The surface this nanobody covers on its target, a HEAT repeat domain-containing protein, is built from helices and adjoining loops. It mixes exposed aromatic and aliphatic side chains with many acidic ones. Every structure and binding effect described here is a computational prediction, not a measurement.

Target sequence: MNTDKRDELFDRLQHWFGDSEAANWNEYTTEQVAKGVLGAFTPTQWQRLGETLLSRPEYWQQRCAVSLGELRTPPAIALLKRLLADSPYLDVRIMAIYELDWAEAAIEQRYAPCIQEVMDNLCAEDIEPELHSLLNKAESARL

Starting nanobody: DVQLQASGGGSVQAGGSLRLSCVASQNIFSFILLGWYRQVPGSQRERVALIFGGRIKLAGSVEGRFTISRDNAKNSIYLQMNNLKPEDSAVYYCRAYDGQTYWGQGTQVTVSS

Numbering runs sequentially along each chain, without an antibody scheme. All substitutions are in the binder, and each mutant is built on the baseline, the best design so far.

## Mutant 1

Relative to the baseline, p.Phe29Leu, p.Gly54Gln and p.Gly99Leu make a far poorer predicted binder. Phe29 originally rests against target Glu21 and Ala22, Gly54 hydrogen-bonds backbone to backbone with target Glu27, and Gly99 grazes target Asp91 and Asp126. No reliable pose emerges, leaving the cause open.

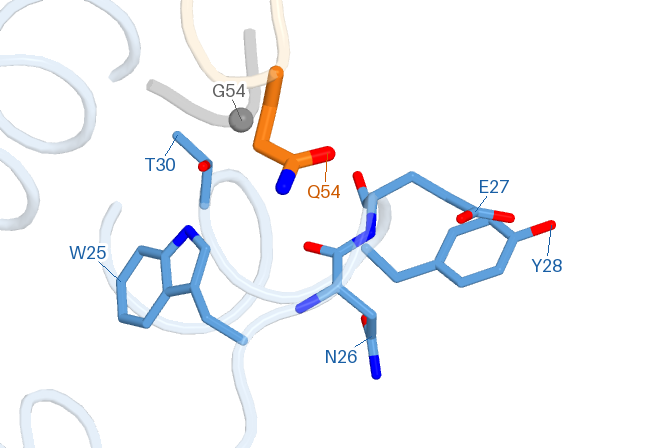
p.Gly54Gln near target Trp25, Asn26 and Glu27, with the old side chain gray, the new orange and the target blue. Dashes in these pictures mark polar contacts in a single prediction; the text goes by what most predictions agree on, which may be fewer bonds.

## Mutant 2

Combining p.Tyr97Asp and p.Thr101Tyr is a large predicted loss for binding. Baseline Tyr97 lies against target Ile94 and Asp126, and Thr101 hydrogen-bonds to that aspartate. The mutant's placement is uncertain, but an added carboxylate would plausibly be repelled here.

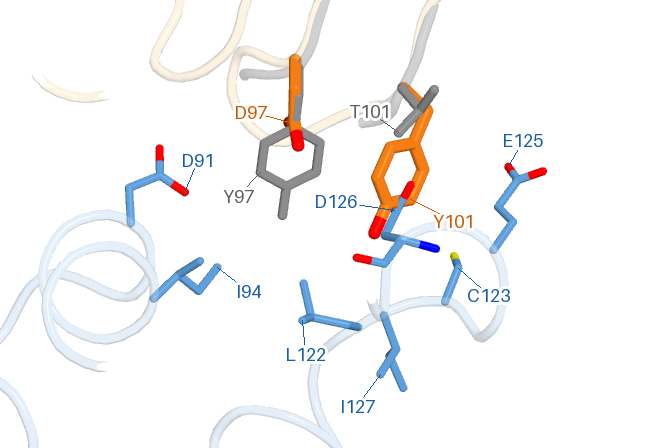
p.Tyr97Asp and p.Thr101Tyr overlaid on the earlier pose, near target Ile94 and Asp126.

## Mutant 3

Computationally, the binder carrying p.Arg95Tyr and p.Tyr97Asn compares very unfavorably with the baseline. No convincing complex forms. Arg95 had bridged target Asp126 and Glu128, so losing its charge along with the ring at 97 probably weakens the grip of CDR3.

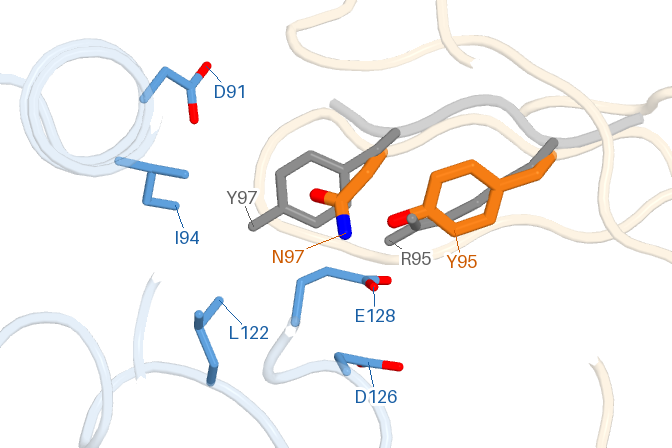
p.Arg95Tyr and p.Tyr97Asn near target Ile94, Asp126 and Glu128.

## Mutant 4

Together, p.Gly54Phe, p.Ile56Ala and p.Arg95Ser make predicted binding far inferior to the baseline's. The replaced Gly54 and Ile56 both contacted target Glu27, and serine cannot reproduce the salt bridges of Arg95. Without a dependable pose, these effects cannot be separated.

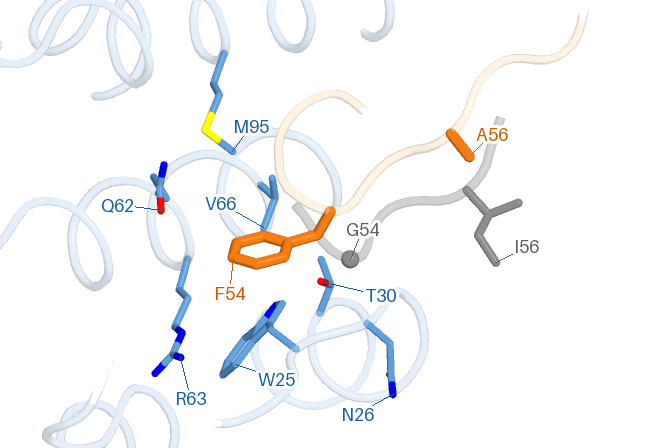
p.Gly54Phe and p.Ile56Ala near target Trp25, Thr30 and Val66.

## Mutant 5

For p.Phe29Trp with p.Gly54Gln, the model indicates impaired binding. Trp29 keeps contact with target Glu21 but loses Ala22, while Gln54 leans on target Trp25 in place of the backbone bond to Glu27. The added bulk apparently fails to repay those losses.

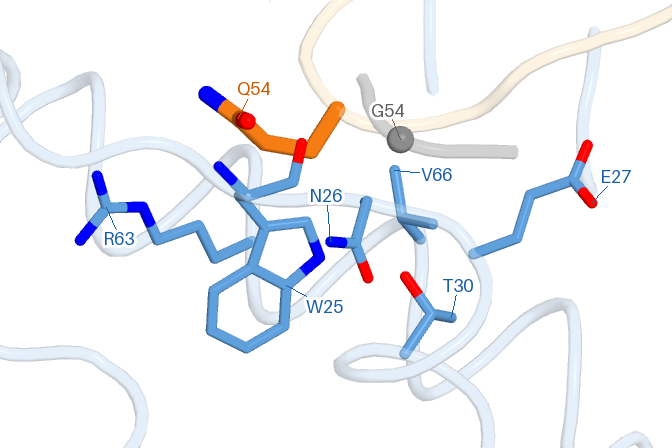
p.Gly54Gln near target Trp25, Glu27 and Val66.

## Mutant 6

The predicted verdict on p.Phe29Tyr with p.Thr101Ser is beneficial, and both enter the baseline. Tyr29 still covers target Glu21 and Ala22, and Ser101 keeps a hydroxyl bonded to target Asp126. Framework Arg47 adds packing against target Glu128, though such similar contacts hardly explain the gain.

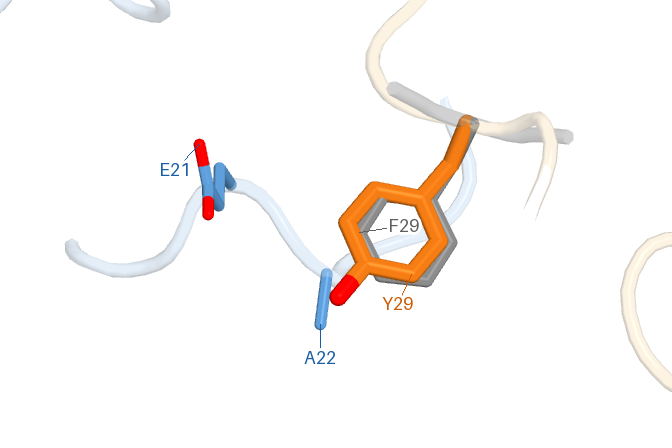
p.Phe29Tyr beside target Glu21 and Ala22.

## Mutant 7

Against this baseline, p.Tyr29Ser, p.Asp98Leu and p.Ser101Thr make a poorer predicted binder. Ser29 scarcely reaches target Glu21 and Ala22, and Arg47 loses its new packing. Position 98 still only brushes target Asp91 and Thr101 retains the hydrogen bond, so the missing ring is a likely cost, despite a new bond from Tyr97 to Asp91.

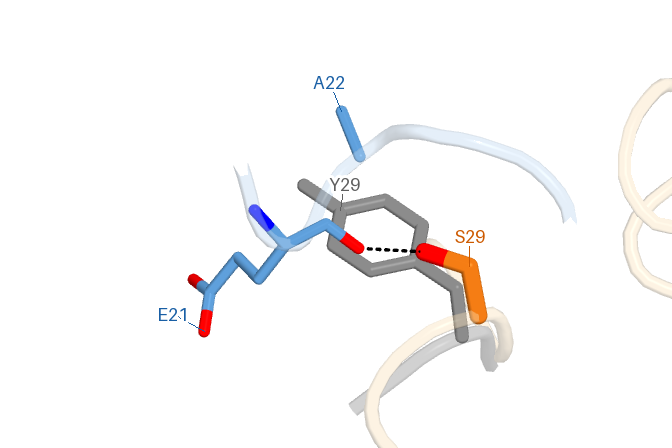
p.Tyr29Ser beside target Glu21 and Ala22.

## Mutant 8

Pairing p.Tyr29Arg with p.Ser101Arg is a large predicted loss. No trustworthy pose results, although both positions face acids, target Glu21 and Asp126. Opposite charge may not compensate for replacing a packed ring and a short hydrogen-bond donor.

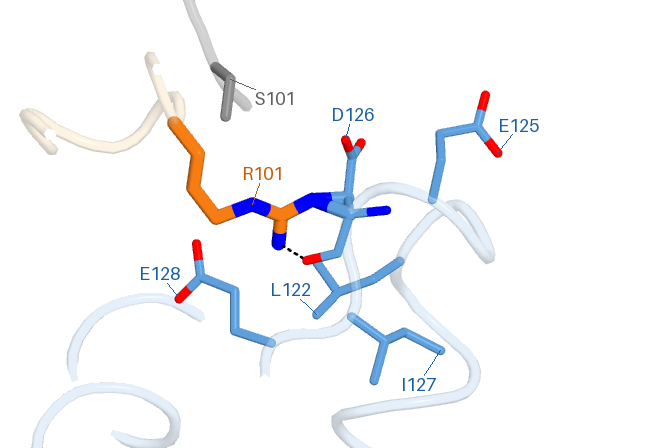
p.Ser101Arg near target Glu125, Asp126 and Glu128.

## Mutant 9

Computationally, the binder with p.Leu33Asn, p.Leu50Tyr and p.Gly54Leu binds less favorably than the baseline. Positions 33 and 50 touch the target only lightly before and after. Leu54 meets target Trp25, Arg63 and Val66, but backbone bonds from position 54 to Glu27 and binder Gly53 to Trp25 disappear, possibly outweighing that packing.

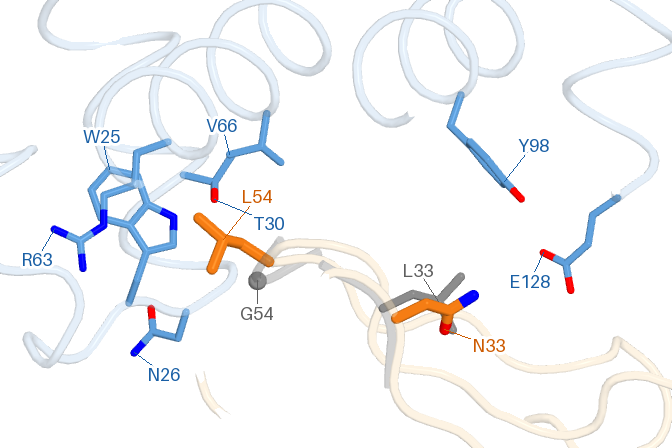
p.Gly54Leu and p.Leu33Asn with target Trp25, Val66 and Tyr98.

## Mutant 10

In predicted binding, p.Tyr29Ser and p.Arg55Lys leave the binder inferior to the baseline. Ser29 makes no lasting contact. Lys55 preserves the salt bridges to target Glu70 and Glu99, but lacks arginine's hydrogen bond to the Val66 backbone and its packing against Val66 and Trp102. Charge may be only part of what the flat guanidinium supplies.

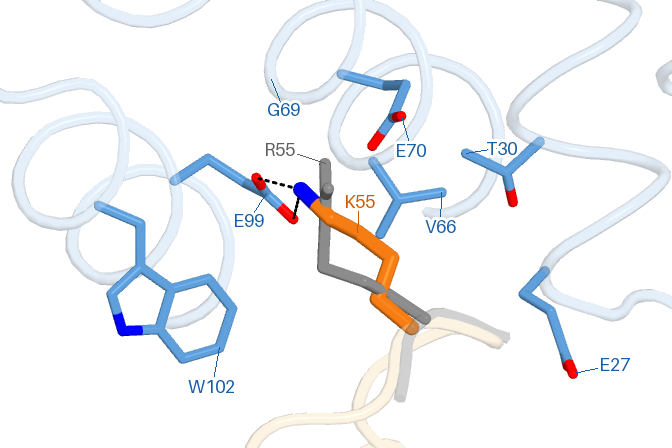
p.Arg55Lys among target Val66, Glu70, Glu99 and Trp102.

## Mutant 11

Modelling p.Gly54Thr with p.Ile56Arg gives severely impaired binding. Thr54 trades its backbone bond for packing along target Trp25, Asn26 and Glu27 and a hydrogen bond to Thr30. Arg56 forms a salt bridge with Glu27, where isoleucine had packed. Binder Gly53 and Arg70 lose their bonds to Trp25, but these mixed changes do not explain so large a decline.

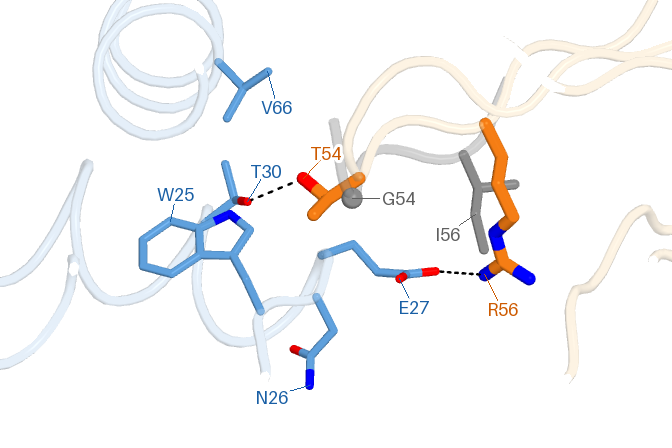
p.Gly54Thr and p.Ile56Arg near target Trp25, Glu27 and Thr30.

## Mutant 12

The computed verdict on p.Ile32Thr with p.Ser101Gln is strongly detrimental. Ile32 had fitted against target Gln62, Asp91 and Met95; threonine keeps Met95 and hydrogen-bonds to Asp91 but loses Gln62. Gln101 touches target Asp126 without serine's hydrogen bond. Either reduced nonpolar packing or that missing bond could be responsible.

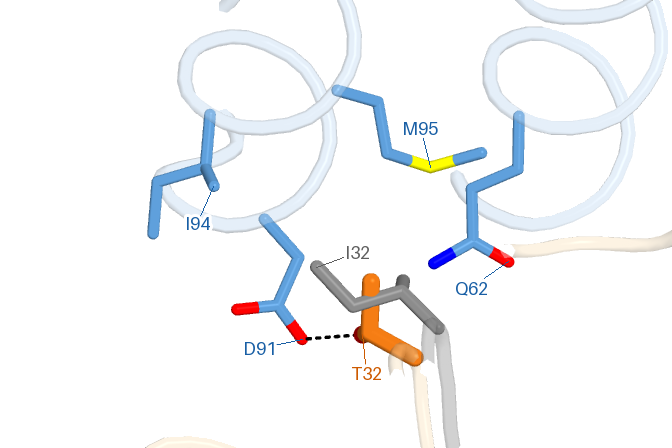
p.Ile32Thr among target Gln62, Asp91 and Met95.

## Mutant 13

Relative to the baseline, p.Phe52Leu and p.Arg55Tyr make a much poorer predicted binder, with no credible pose. Phe52 had covered target Met95, Tyr98, Glu99 and Trp102. A neutral tyrosine at 55 cannot replace arginine's salt bridges to target Glu70 and Glu99.

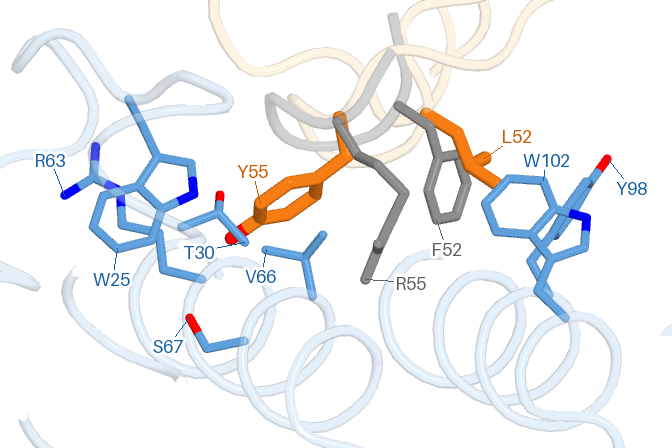
p.Phe52Leu and p.Arg55Tyr overlaid on the earlier pose, near target Val66, Tyr98 and Trp102.

## Mutant 14

Combining p.Phe52Leu and p.Lys57Arg is a large predicted gain, and both are carried forward. Leu52 retains phenylalanine's partners and adds target Val66, while Arg57, like lysine, lies against target Trp102 near Arg72. Binder Leu33 and Leu50 now pack against target Tyr98, and Leu50 against Trp102, suggesting closer seating despite lost bonds to target Trp25. Since leucine is tolerated here, Tyr55 is the likelier culprit in mutant 13.

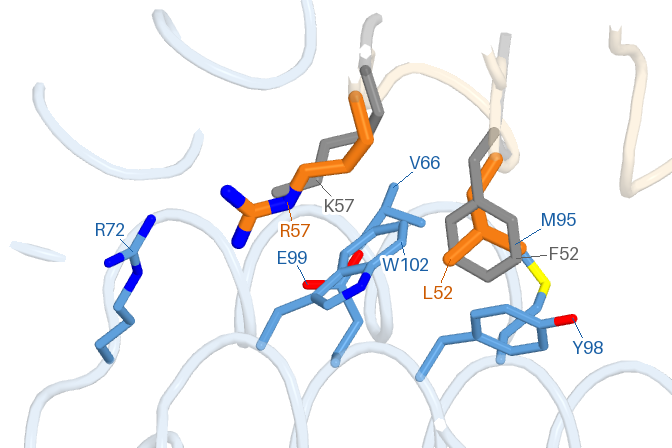
p.Phe52Leu and p.Lys57Arg with target Met95, Tyr98 and Trp102.

## Mutant 15

Computationally, the binder carrying p.Gly54Thr, p.Ile56Thr and p.Asp98Lys compares favorably with the baseline and replaces it. Thr54 repeats its contacts from mutant 11, including the bond to target Thr30, while Thr56 gives up target Glu27. Lys98 turns an acid that hardly touched the target into a salt-bridge partner for its Glu21. Binder Gly99 also gains a backbone bond to target Asp91. The opposite outcomes with Thr54 suggest that its companions matter.

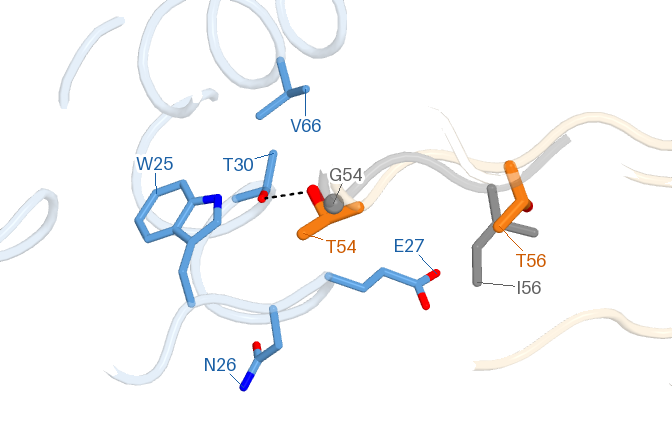
p.Gly54Thr and p.Ile56Thr near target Trp25, Glu27 and Thr30.

## Mutant 16

Together, p.Ile32Phe, p.Leu52Trp and p.Tyr97Phe make predicted binding far inferior to the baseline's. Phe32 loses target Gln62, Trp52 adds a hydrogen bond to target Glu99, and Phe97 keeps tyrosine's partners. Binder Leu50 loses target Tyr98, and Thr54 loses Trp25 and Asn26, hinting that the bulkier residues disturb the fit nearby.

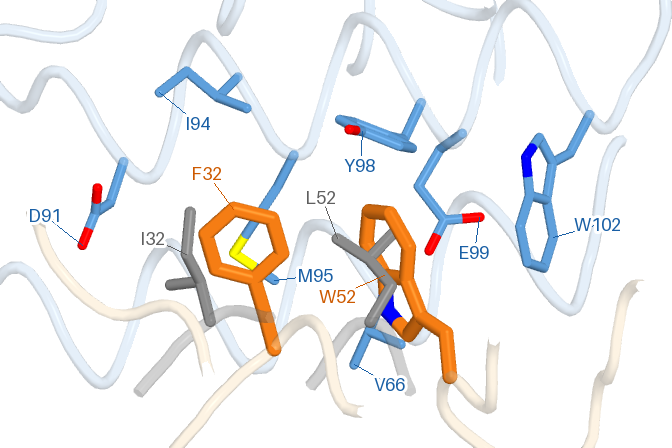
p.Ile32Phe and p.Leu52Trp with target Ile94, Met95 and Glu99.

## Mutant 17

For p.Arg55His with p.Arg57Tyr, the model indicates impaired binding. His55 keeps only target Trp102, forfeiting both salt bridges, and Tyr57 slips off that tryptophan. Removing two positive charges probably suits this acidic surface poorly.

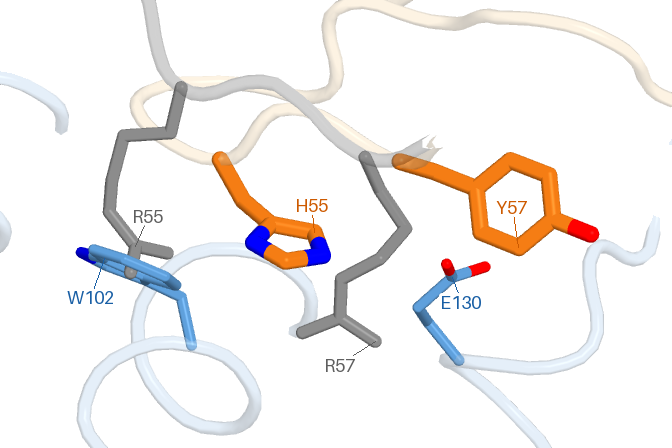
p.Arg55His and p.Arg57Tyr near target Trp102 and Glu130, with the old binder overlaid on the new pose.

## Mutant 18

The predicted verdict on p.Ile32Tyr, p.Leu50Met and p.Arg57Tyr is strongly detrimental. Met50 and Tyr57 keep their predecessors' packing partners, but Tyr32 loses target Asp91 and Ile94. A ring may fit less well than isoleucine, although the lost charge at 57 could also contribute.

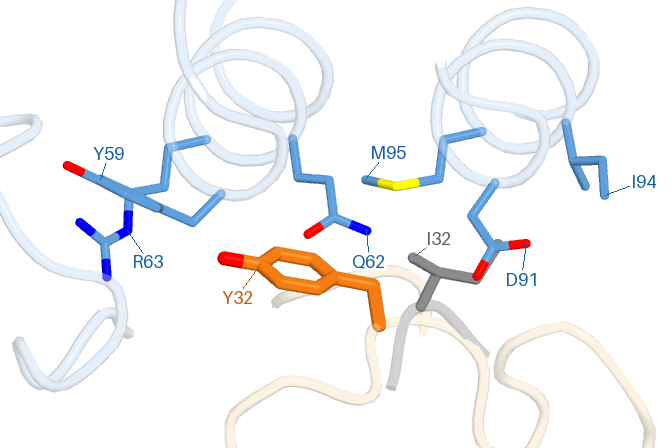
p.Ile32Tyr among target Gln62, Asp91, Ile94 and Met95.

## The resulting design

Mutant 15 is the best overall, with a confidently modelled interface and far better predicted binding than the start. It carries p.Phe29Tyr, p.Phe52Leu, p.Gly54Thr, p.Ile56Thr, p.Lys57Arg, p.Asp98Lys and p.Thr101Ser.

Final sequence: DVQLQASGGGSVQAGGSLRLSCVASQNIYSFILLGWYRQVPGSQRERVALILGTRTRLAGSVEGRFTISRDNAKNSIYLQMNNLKPEDSAVYYCRAYKGQSYWGQGTQVTVSS

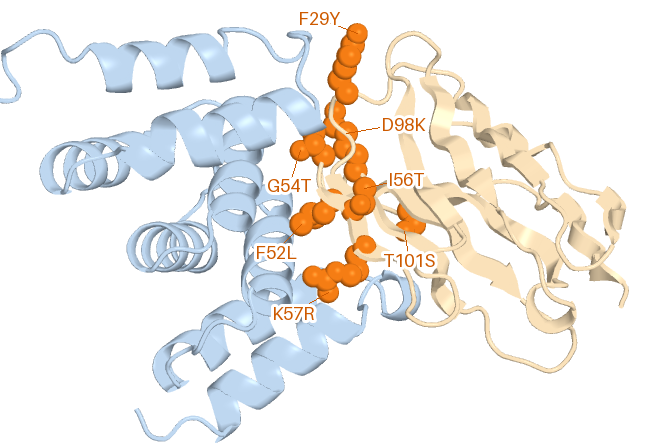
The final complex, with the target pale blue, the binder pale orange and side chains that differ from the start as orange spheres.

## What the target wants

The predictions favor an aliphatic center, with binder Ile32, Leu33, Leu50 and Leu52 covering target Ile94, Met95, Tyr98 and Trp102. Around it they favor well-placed positive charges: binder Arg55 at target Glu70 and Glu99, Arg95 at Asp126 and Glu128, Arg47 at Glu128 and Glu130, and Lys98 at Glu21. Binder Arg57 adds packing against target Trp102.

Tyrosines suit binder positions 29 and 97, and small hydroxyl side chains suit 101 and, in the right company, 54. Designs fare worse with rings at 32, tryptophan at 52, serine at 29, large residues at 54 or 101, or replacements for Arg55 and Arg95. Added arginines at 29, 56 and 101 also appear only in poorer mutants. Because every mutant combines substitutions, each single-position preference remains an inference.